Side-chain edits in a nanobody designed against a staphylococcal DUF1798 domain-containing protein

Target, the DUF1798 domain-containing protein from Staphylococcus: MDTMLINDLINELHTIEDRYNIVKNSETNYDFYEVVYPYSQAIDTKLENLIKLKPQIIQLSYMNANKFDLLIKSYKELSVDCHFYRTSKKLFNEKLKAVNYDLNYIYQTIEG

Starting nanobody, numbered sequentially along the chain: EVQLVESGGGLVQAGGSLRLSCVASGITLSLNSIAWYRQPPGNERDWVATIDRYATKYADSVKGRFTVSRDNAKNTLYLQMNSLEPEDTATYYCWDARNDIWGQGTLVTVSS

All structures here are computer models, and all effects on binding are predicted from them rather than measured.

(1) The first mutant combines Ser33Lys in CDR1 with Arg98His in CDR3, and the starting design serves as the reference. Ser33 rests against target Asp18 and forms a backbone hydrogen bond with it, while Arg98 makes a salt bridge to the same aspartate and packs against it and target His14. The predicted affinity is severely compromised. The mutant has no reliable modelled pose, so its contacts cannot be read. Lysine may crowd Asp18, and the shorter, mostly neutral histidine may fail to pair with it, but the two effects cannot be separated. Neither edit is kept.

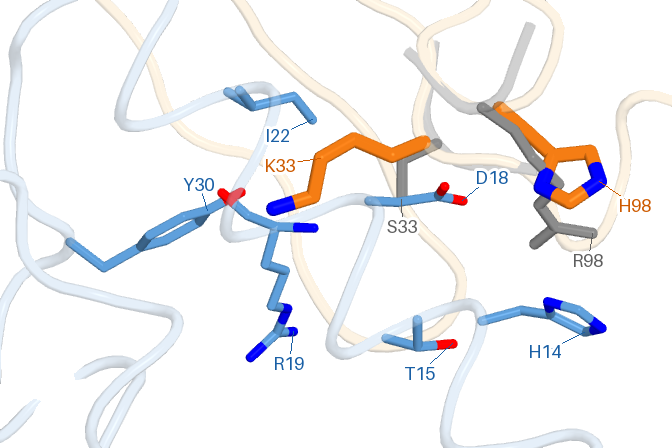
Ser33Lys and Arg98His laid onto the reference pose near target His14, Asp18 and Ile22, with old side chains in gray, new ones in orange and target residues in blue. Each close-up shows one of several predicted models, with close polar atoms joined by dashes; a bond that most other predictions lack is treated as absent in the text.

(2) Ala55Ser alters a CDR2 residue that only grazes target Arg19. With this edit, the predicted hold on the target is essentially unchanged. Serine makes the same glancing contact, and its hydroxyl apparently finds no useful partner. Ala55 stays.

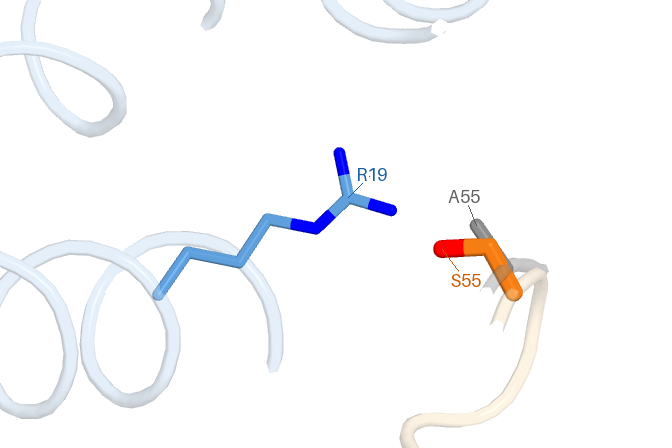
Ala55Ser beside target Arg19.

(3) Lys57Arg replaces a CDR2 lysine that hydrogen-bonds to the backbone of target Asn29 and lies against Tyr30, in a target loop. Versus the reference, this mutant is predicted to be about an equally good binder. Arginine keeps the Tyr30 packing but not the hydrogen bond, and elsewhere binder Arg53 sits close to the like charge of target Lys46. The bond to Asn29 therefore seems to contribute little. The edit is not retained.

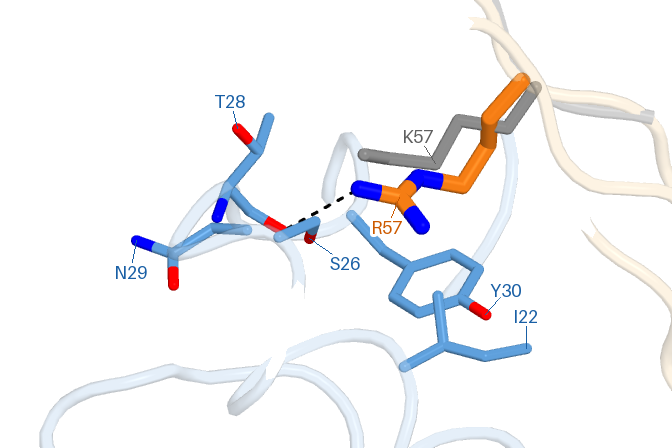
Lys57Arg with target Thr28, Asn29 and Tyr30.

(4) Tyr54Arg changes a CDR2 tyrosine that hydrogen-bonds to target Glu12 and packs against Glu12, Thr15 and Tyr39. The edit counts as a loss for predicted binding. Arg54 forms a salt bridge with Glu12 and still meets Tyr39, but it gives up the packing on Glu12 and Thr15 and brings a positive charge near target Lys46. The new ion pair probably cannot repay that repulsion and the loss of a broad aromatic surface. Tyr54 stays.

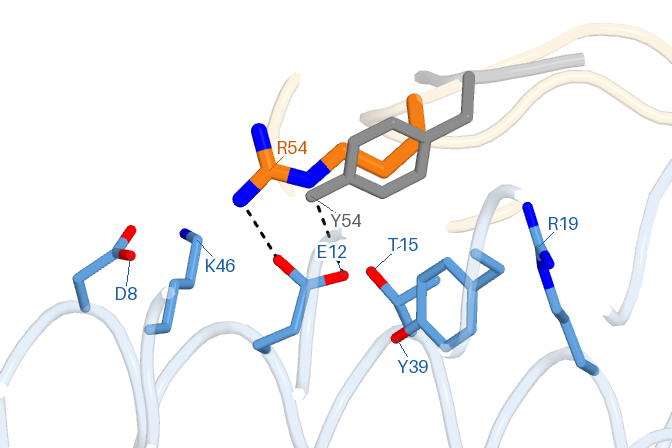
Tyr54Arg among target Glu12, Thr15, Tyr39 and Lys46.

(5) Arg98Ile alone changes the CDR3 arginine that pairs with target Asp18 and lies along His14. The modelled interface after this edit is much less stable. No dependable pose emerges. A short, branched hydrocarbon cannot complement the Asp18 carboxylate, which suggests that the salt bridge helps anchor the nanobody. The edit is discarded.

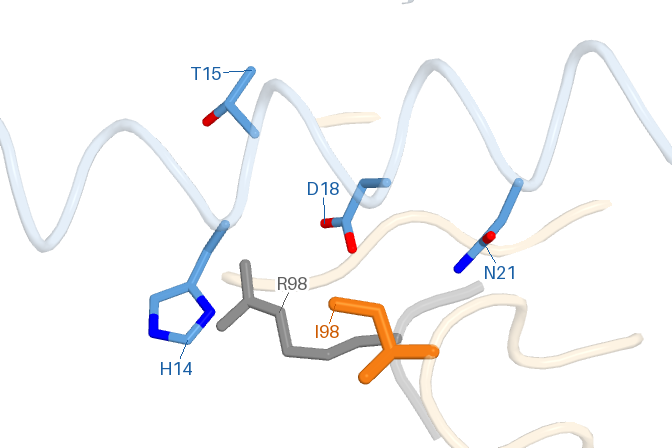
Arg98Ile near target His14, Thr15, Asp18 and Asn21.

(6) Asp52Thr substitutes the CDR2 aspartate that forms a salt bridge with target Arg19. It leaves the nanobody a far weaker binder in the prediction. The placement on the target becomes uncertain. Threonine is similar in size and can hydrogen-bond, but it is neutral, so the missing negative charge is a likely cause. Asp52 stays.

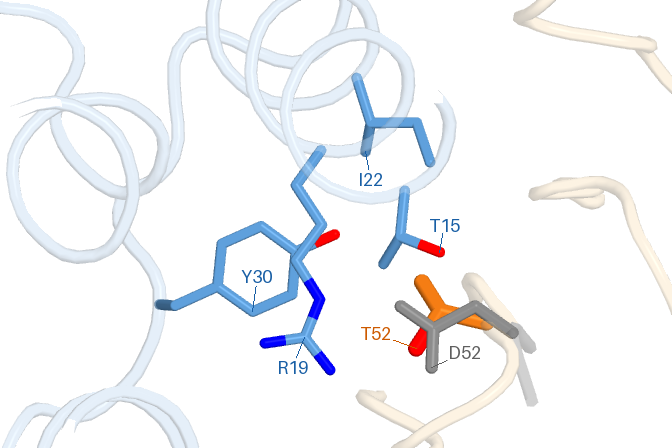
Asp52Thr laid onto the reference pose, with target Thr15, Arg19, Ile22 and Tyr30.

(7) Asp52Glu and Arg53Tyr together change neighboring CDR2 residues, which form salt bridges with target Arg19 and Glu12, respectively. The computed affinity is severely compromised. The model does not settle on a trustworthy arrangement. Glutamate keeps the charge but may be too long for the pairing with Arg19, while tyrosine removes the positive partner of Glu12. Either or both could be responsible, and both are dropped.

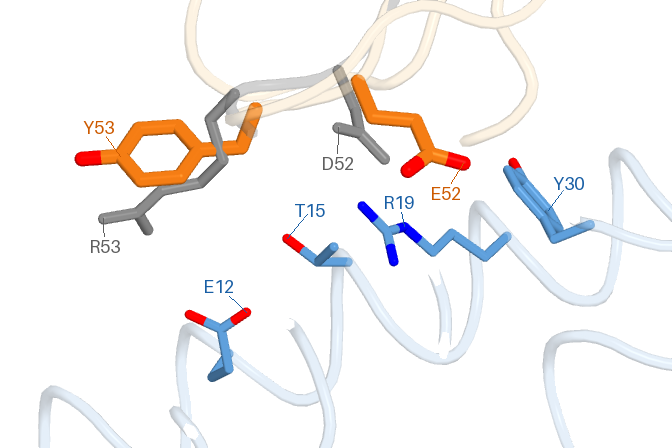
Asp52Glu and Arg53Tyr laid onto the reference pose, with target Glu12, Thr15, Arg19 and Tyr30.

(8) Arg98Asn puts a small amide in place of the arginine that contacts target His14 and Asp18. With this edit, the predicted hold on the target loosens sharply. Again there is no credible pose to inspect. Since polar asparagine fails as nonpolar isoleucine does, hydrogen-bonding capacity alone appears insufficient, and the site probably needs length and positive charge. Arg98 stays.

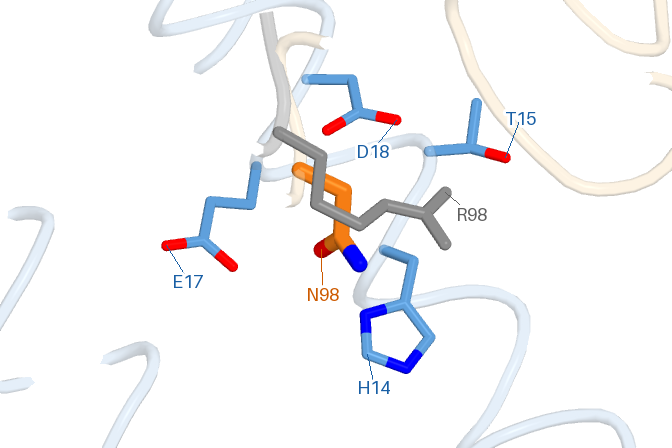
Arg98Asn near target His14, Thr15, Glu17 and Asp18.

(9) Lys57Ile replaces the lysine that reaches the backbone of target Asn29 and rests on Tyr30. Versus the reference, this mutant is expected to be the stronger binder. Ile57 gives up the hydrogen bond and packs against both Tyr30 and target Val35. The nanobody framework also gains packing, with its Ala35 on target Ile22, its Tyr37 on Asn25 and its Trp47 on Tyr30. A compact hydrophobic side chain probably suits this aromatic and aliphatic patch better than a flexible, charged one. The mutant becomes the reference.

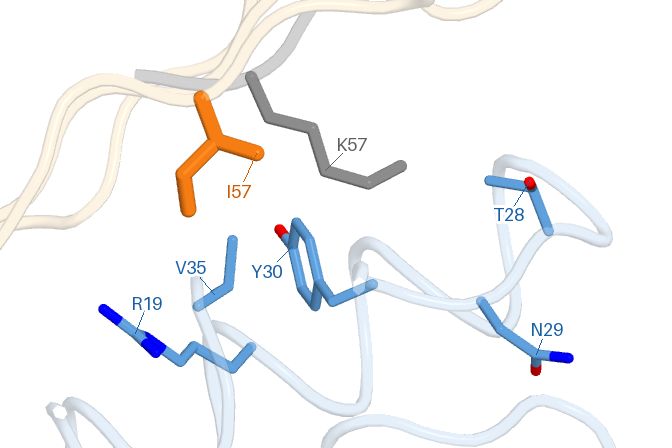
Lys57Ile with target Asn29, Tyr30 and Val35.

(10) Ser33Gly removes a CDR1 side chain that, in the current reference, packs against target Asp18 and hydrogen-bonds to it, alongside the backbone hydrogen bond. The edit is roughly neutral for predicted binding. Gly33 keeps only the backbone bond, and binder Ala97 gains a backbone hydrogen bond to target Asn21. The serine side chain appears dispensable, or its loss is offset by the new bond. The reference keeps Ser33.

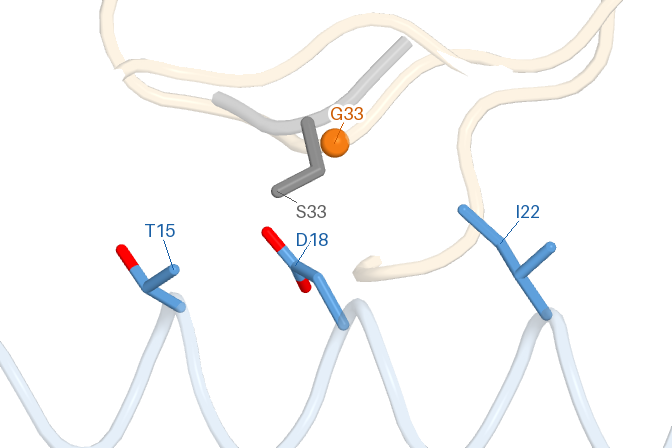
Ser33Gly near target Thr15, Asp18 and Ile22.

(11) Ala55Val enlarges the CDR2 residue that brushes target Arg19. The modelled interface after this edit is more stable. Val55 lightly touches both Arg19 and target Val35, and the backbone bond from binder Ala97 to target Asn21 appears. However, binder Ala35 and Trp47 lose their packing on target Ile22 and Tyr30, and binder Tyr54 loses a hydrogen bond to target Lys46. Extra nonpolar surface near target Val35, which serine does not offer, may help, although these mixed changes do not clearly explain the gain. The mutant, carrying Val55 and Ile57, becomes the reference.

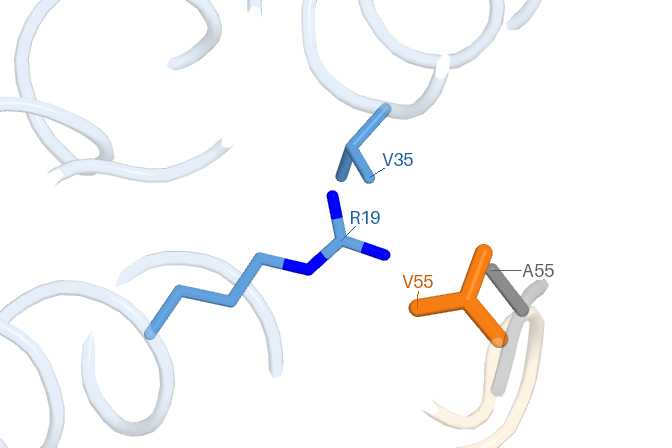
Ala55Val with target Arg19 and Val35.

(12) Ile57Lys restores the starting residue at a position where isoleucine now packs against target Tyr30. It leaves the nanobody a weaker binder in the prediction. Lysine recovers the hydrogen bond to the Asn29 backbone and still lies on Tyr30. The reversal agrees with mutant 9 and suggests that nonpolar character is worth more here than that bond. Ile57 stays.

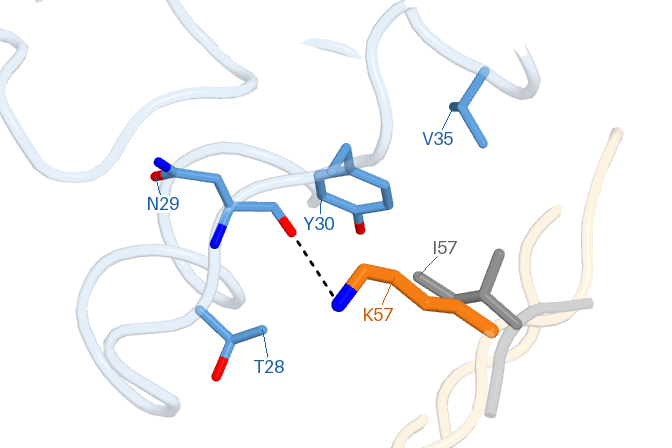
Ile57Lys with target Thr28, Asn29, Tyr30 and Val35.

(13) Arg98Lys exchanges one basic residue for another at the position that packs against target His14 and Asp18 and bridges to the latter. The predicted affinity is compromised. Lys98 makes only a backbone hydrogen bond to Asp18, without the salt bridge or the packing. The drop is milder than those with isoleucine or asparagine on the earlier reference, so charge may help. The reach and flat guanidinium group of arginine nevertheless seem necessary for the full interaction, and Arg98 stays.

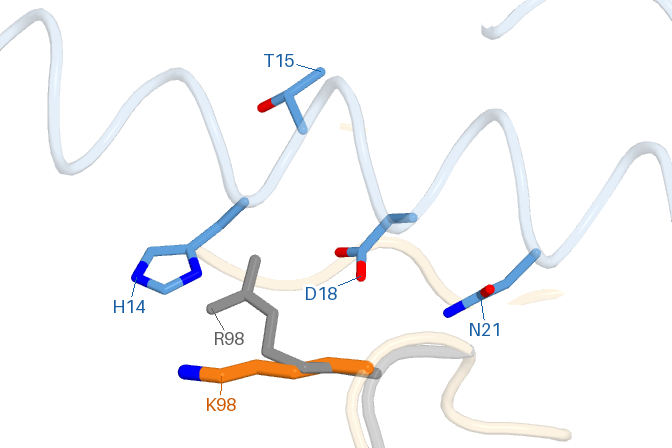
Arg98Lys near target His14, Thr15, Asp18 and Asn21.

(14) Ile57Asp places a carboxylate where isoleucine rests on target Tyr30. With this edit, the computed hold on the target loosens. Asp57 hardly reaches Tyr30, and a new hydrogen bond from binder Tyr37 to the backbone of target Ser26 does not make up the difference. A short, strongly hydrated side chain is probably a poor cover for the ring, consistent with isoleucine outperforming the charged residues tried here. The edit is discarded.

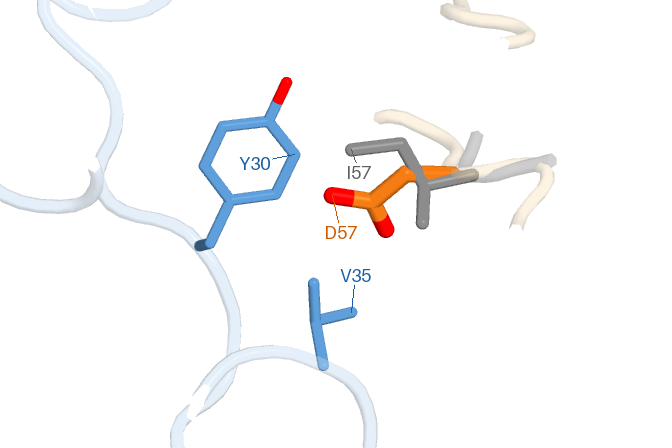
Ile57Asp with target Tyr30 and Val35.

(15) Leu31Asn and Ser33Gly are combined in CDR1. Leu31 has no persistent contact with the target, whereas Ser33 packs against target Asp18 and bonds to it through both side chain and backbone. Versus the reference, this mutant is predicted to be the stronger binder. Asn31 likewise makes no lasting contact, Gly33 retains the backbone bond, and binder Val55 now packs properly against target Val35. The contacts at the edited sites do not explain the gain, which may reflect a change in how the loop sits. Ser33Gly alone is neutral in mutant 10, but that background lacks Val55, so neither edit can take sole credit. Both enter the reference.

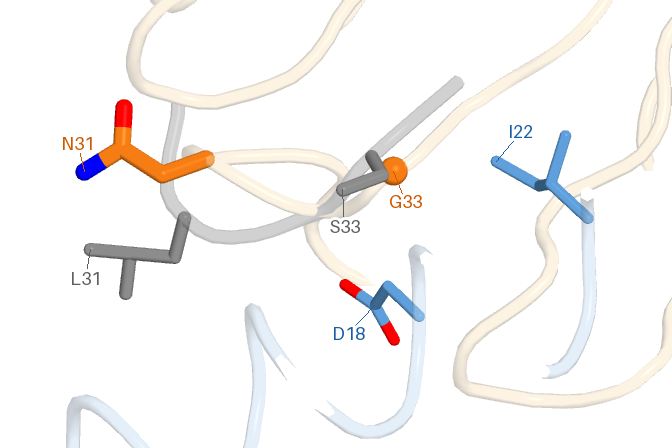
Leu31Asn and Ser33Gly, shown with target Asp18 and Ile22.

(16) Gly33His adds an imidazole side chain where glycine contacts target Asp18 only through a backbone hydrogen bond. The edit counts as a heavy loss for predicted binding. His33 keeps that bond, adds a side-chain hydrogen bond to Asp18 and packs against Asp18 and target Thr15. Binder Tyr37 meanwhile loses its packing on target Ser26 and gains a bond to the Asn25 backbone. The added contacts give no direct account of the loss. Because glycine and serine are both tolerated, the ring may be too bulky and may displace the nanobody from its preferred fit. Gly33 stays.

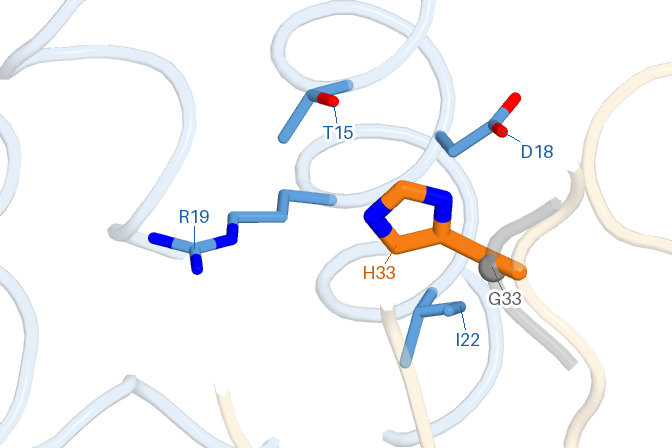
Gly33His among target Thr15, Asp18, Arg19 and Ile22.

The best design overall is mutant 15, which carries Leu31Asn, Ser33Gly, Ala55Val and Lys57Ile. It has a confidently modelled interface and is predicted to bind far better than the starting nanobody.

Final nanobody: EVQLVESGGGLVQAGGSLRLSCVASGITLSNNGIAWYRQPPGNERDWVATIDRYVTIYADSVKGRFTVSRDNAKNTLYLQMNSLEPEDTATYYCWDARNDIWGQGTLVTVSS

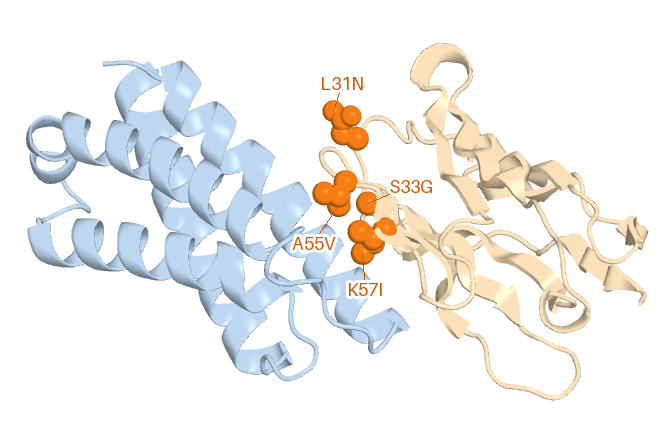
The whole final complex, with the target in pale blue, the nanobody in pale orange and the side chains that differ from the start as orange spheres.

The predictions favor a binder that matches the charges on the target helix running from Glu12 to Ser26. Target Asp18 is best met by arginine at binder position 98, for which even lysine is an inferior substitute, and target Arg19 by aspartate at position 52. Binder Arg53 pairs with target Glu12, although it is never edited alone. Position 54 favors tyrosine over arginine against target Glu12, Thr15 and Tyr39, and position 33 favors a small residue, glycine or serine, whose backbone bonds to Asp18.

Beside these polar anchors, the predictions favor branched hydrophobic side chains, with binder Val55 on target Val35 and binder Ile57 on target Tyr30. Binder Tyr37, Trp47, Thr50, Trp95 and Ala97 cover the target surface from Asn21 to Thr28, but their preferences are untested. The changes to avoid are removing the charge at position 52, replacing Arg98, adding bulk at position 33, placing a charged residue at position 57 and putting a positive charge at position 54, close to target Lys46.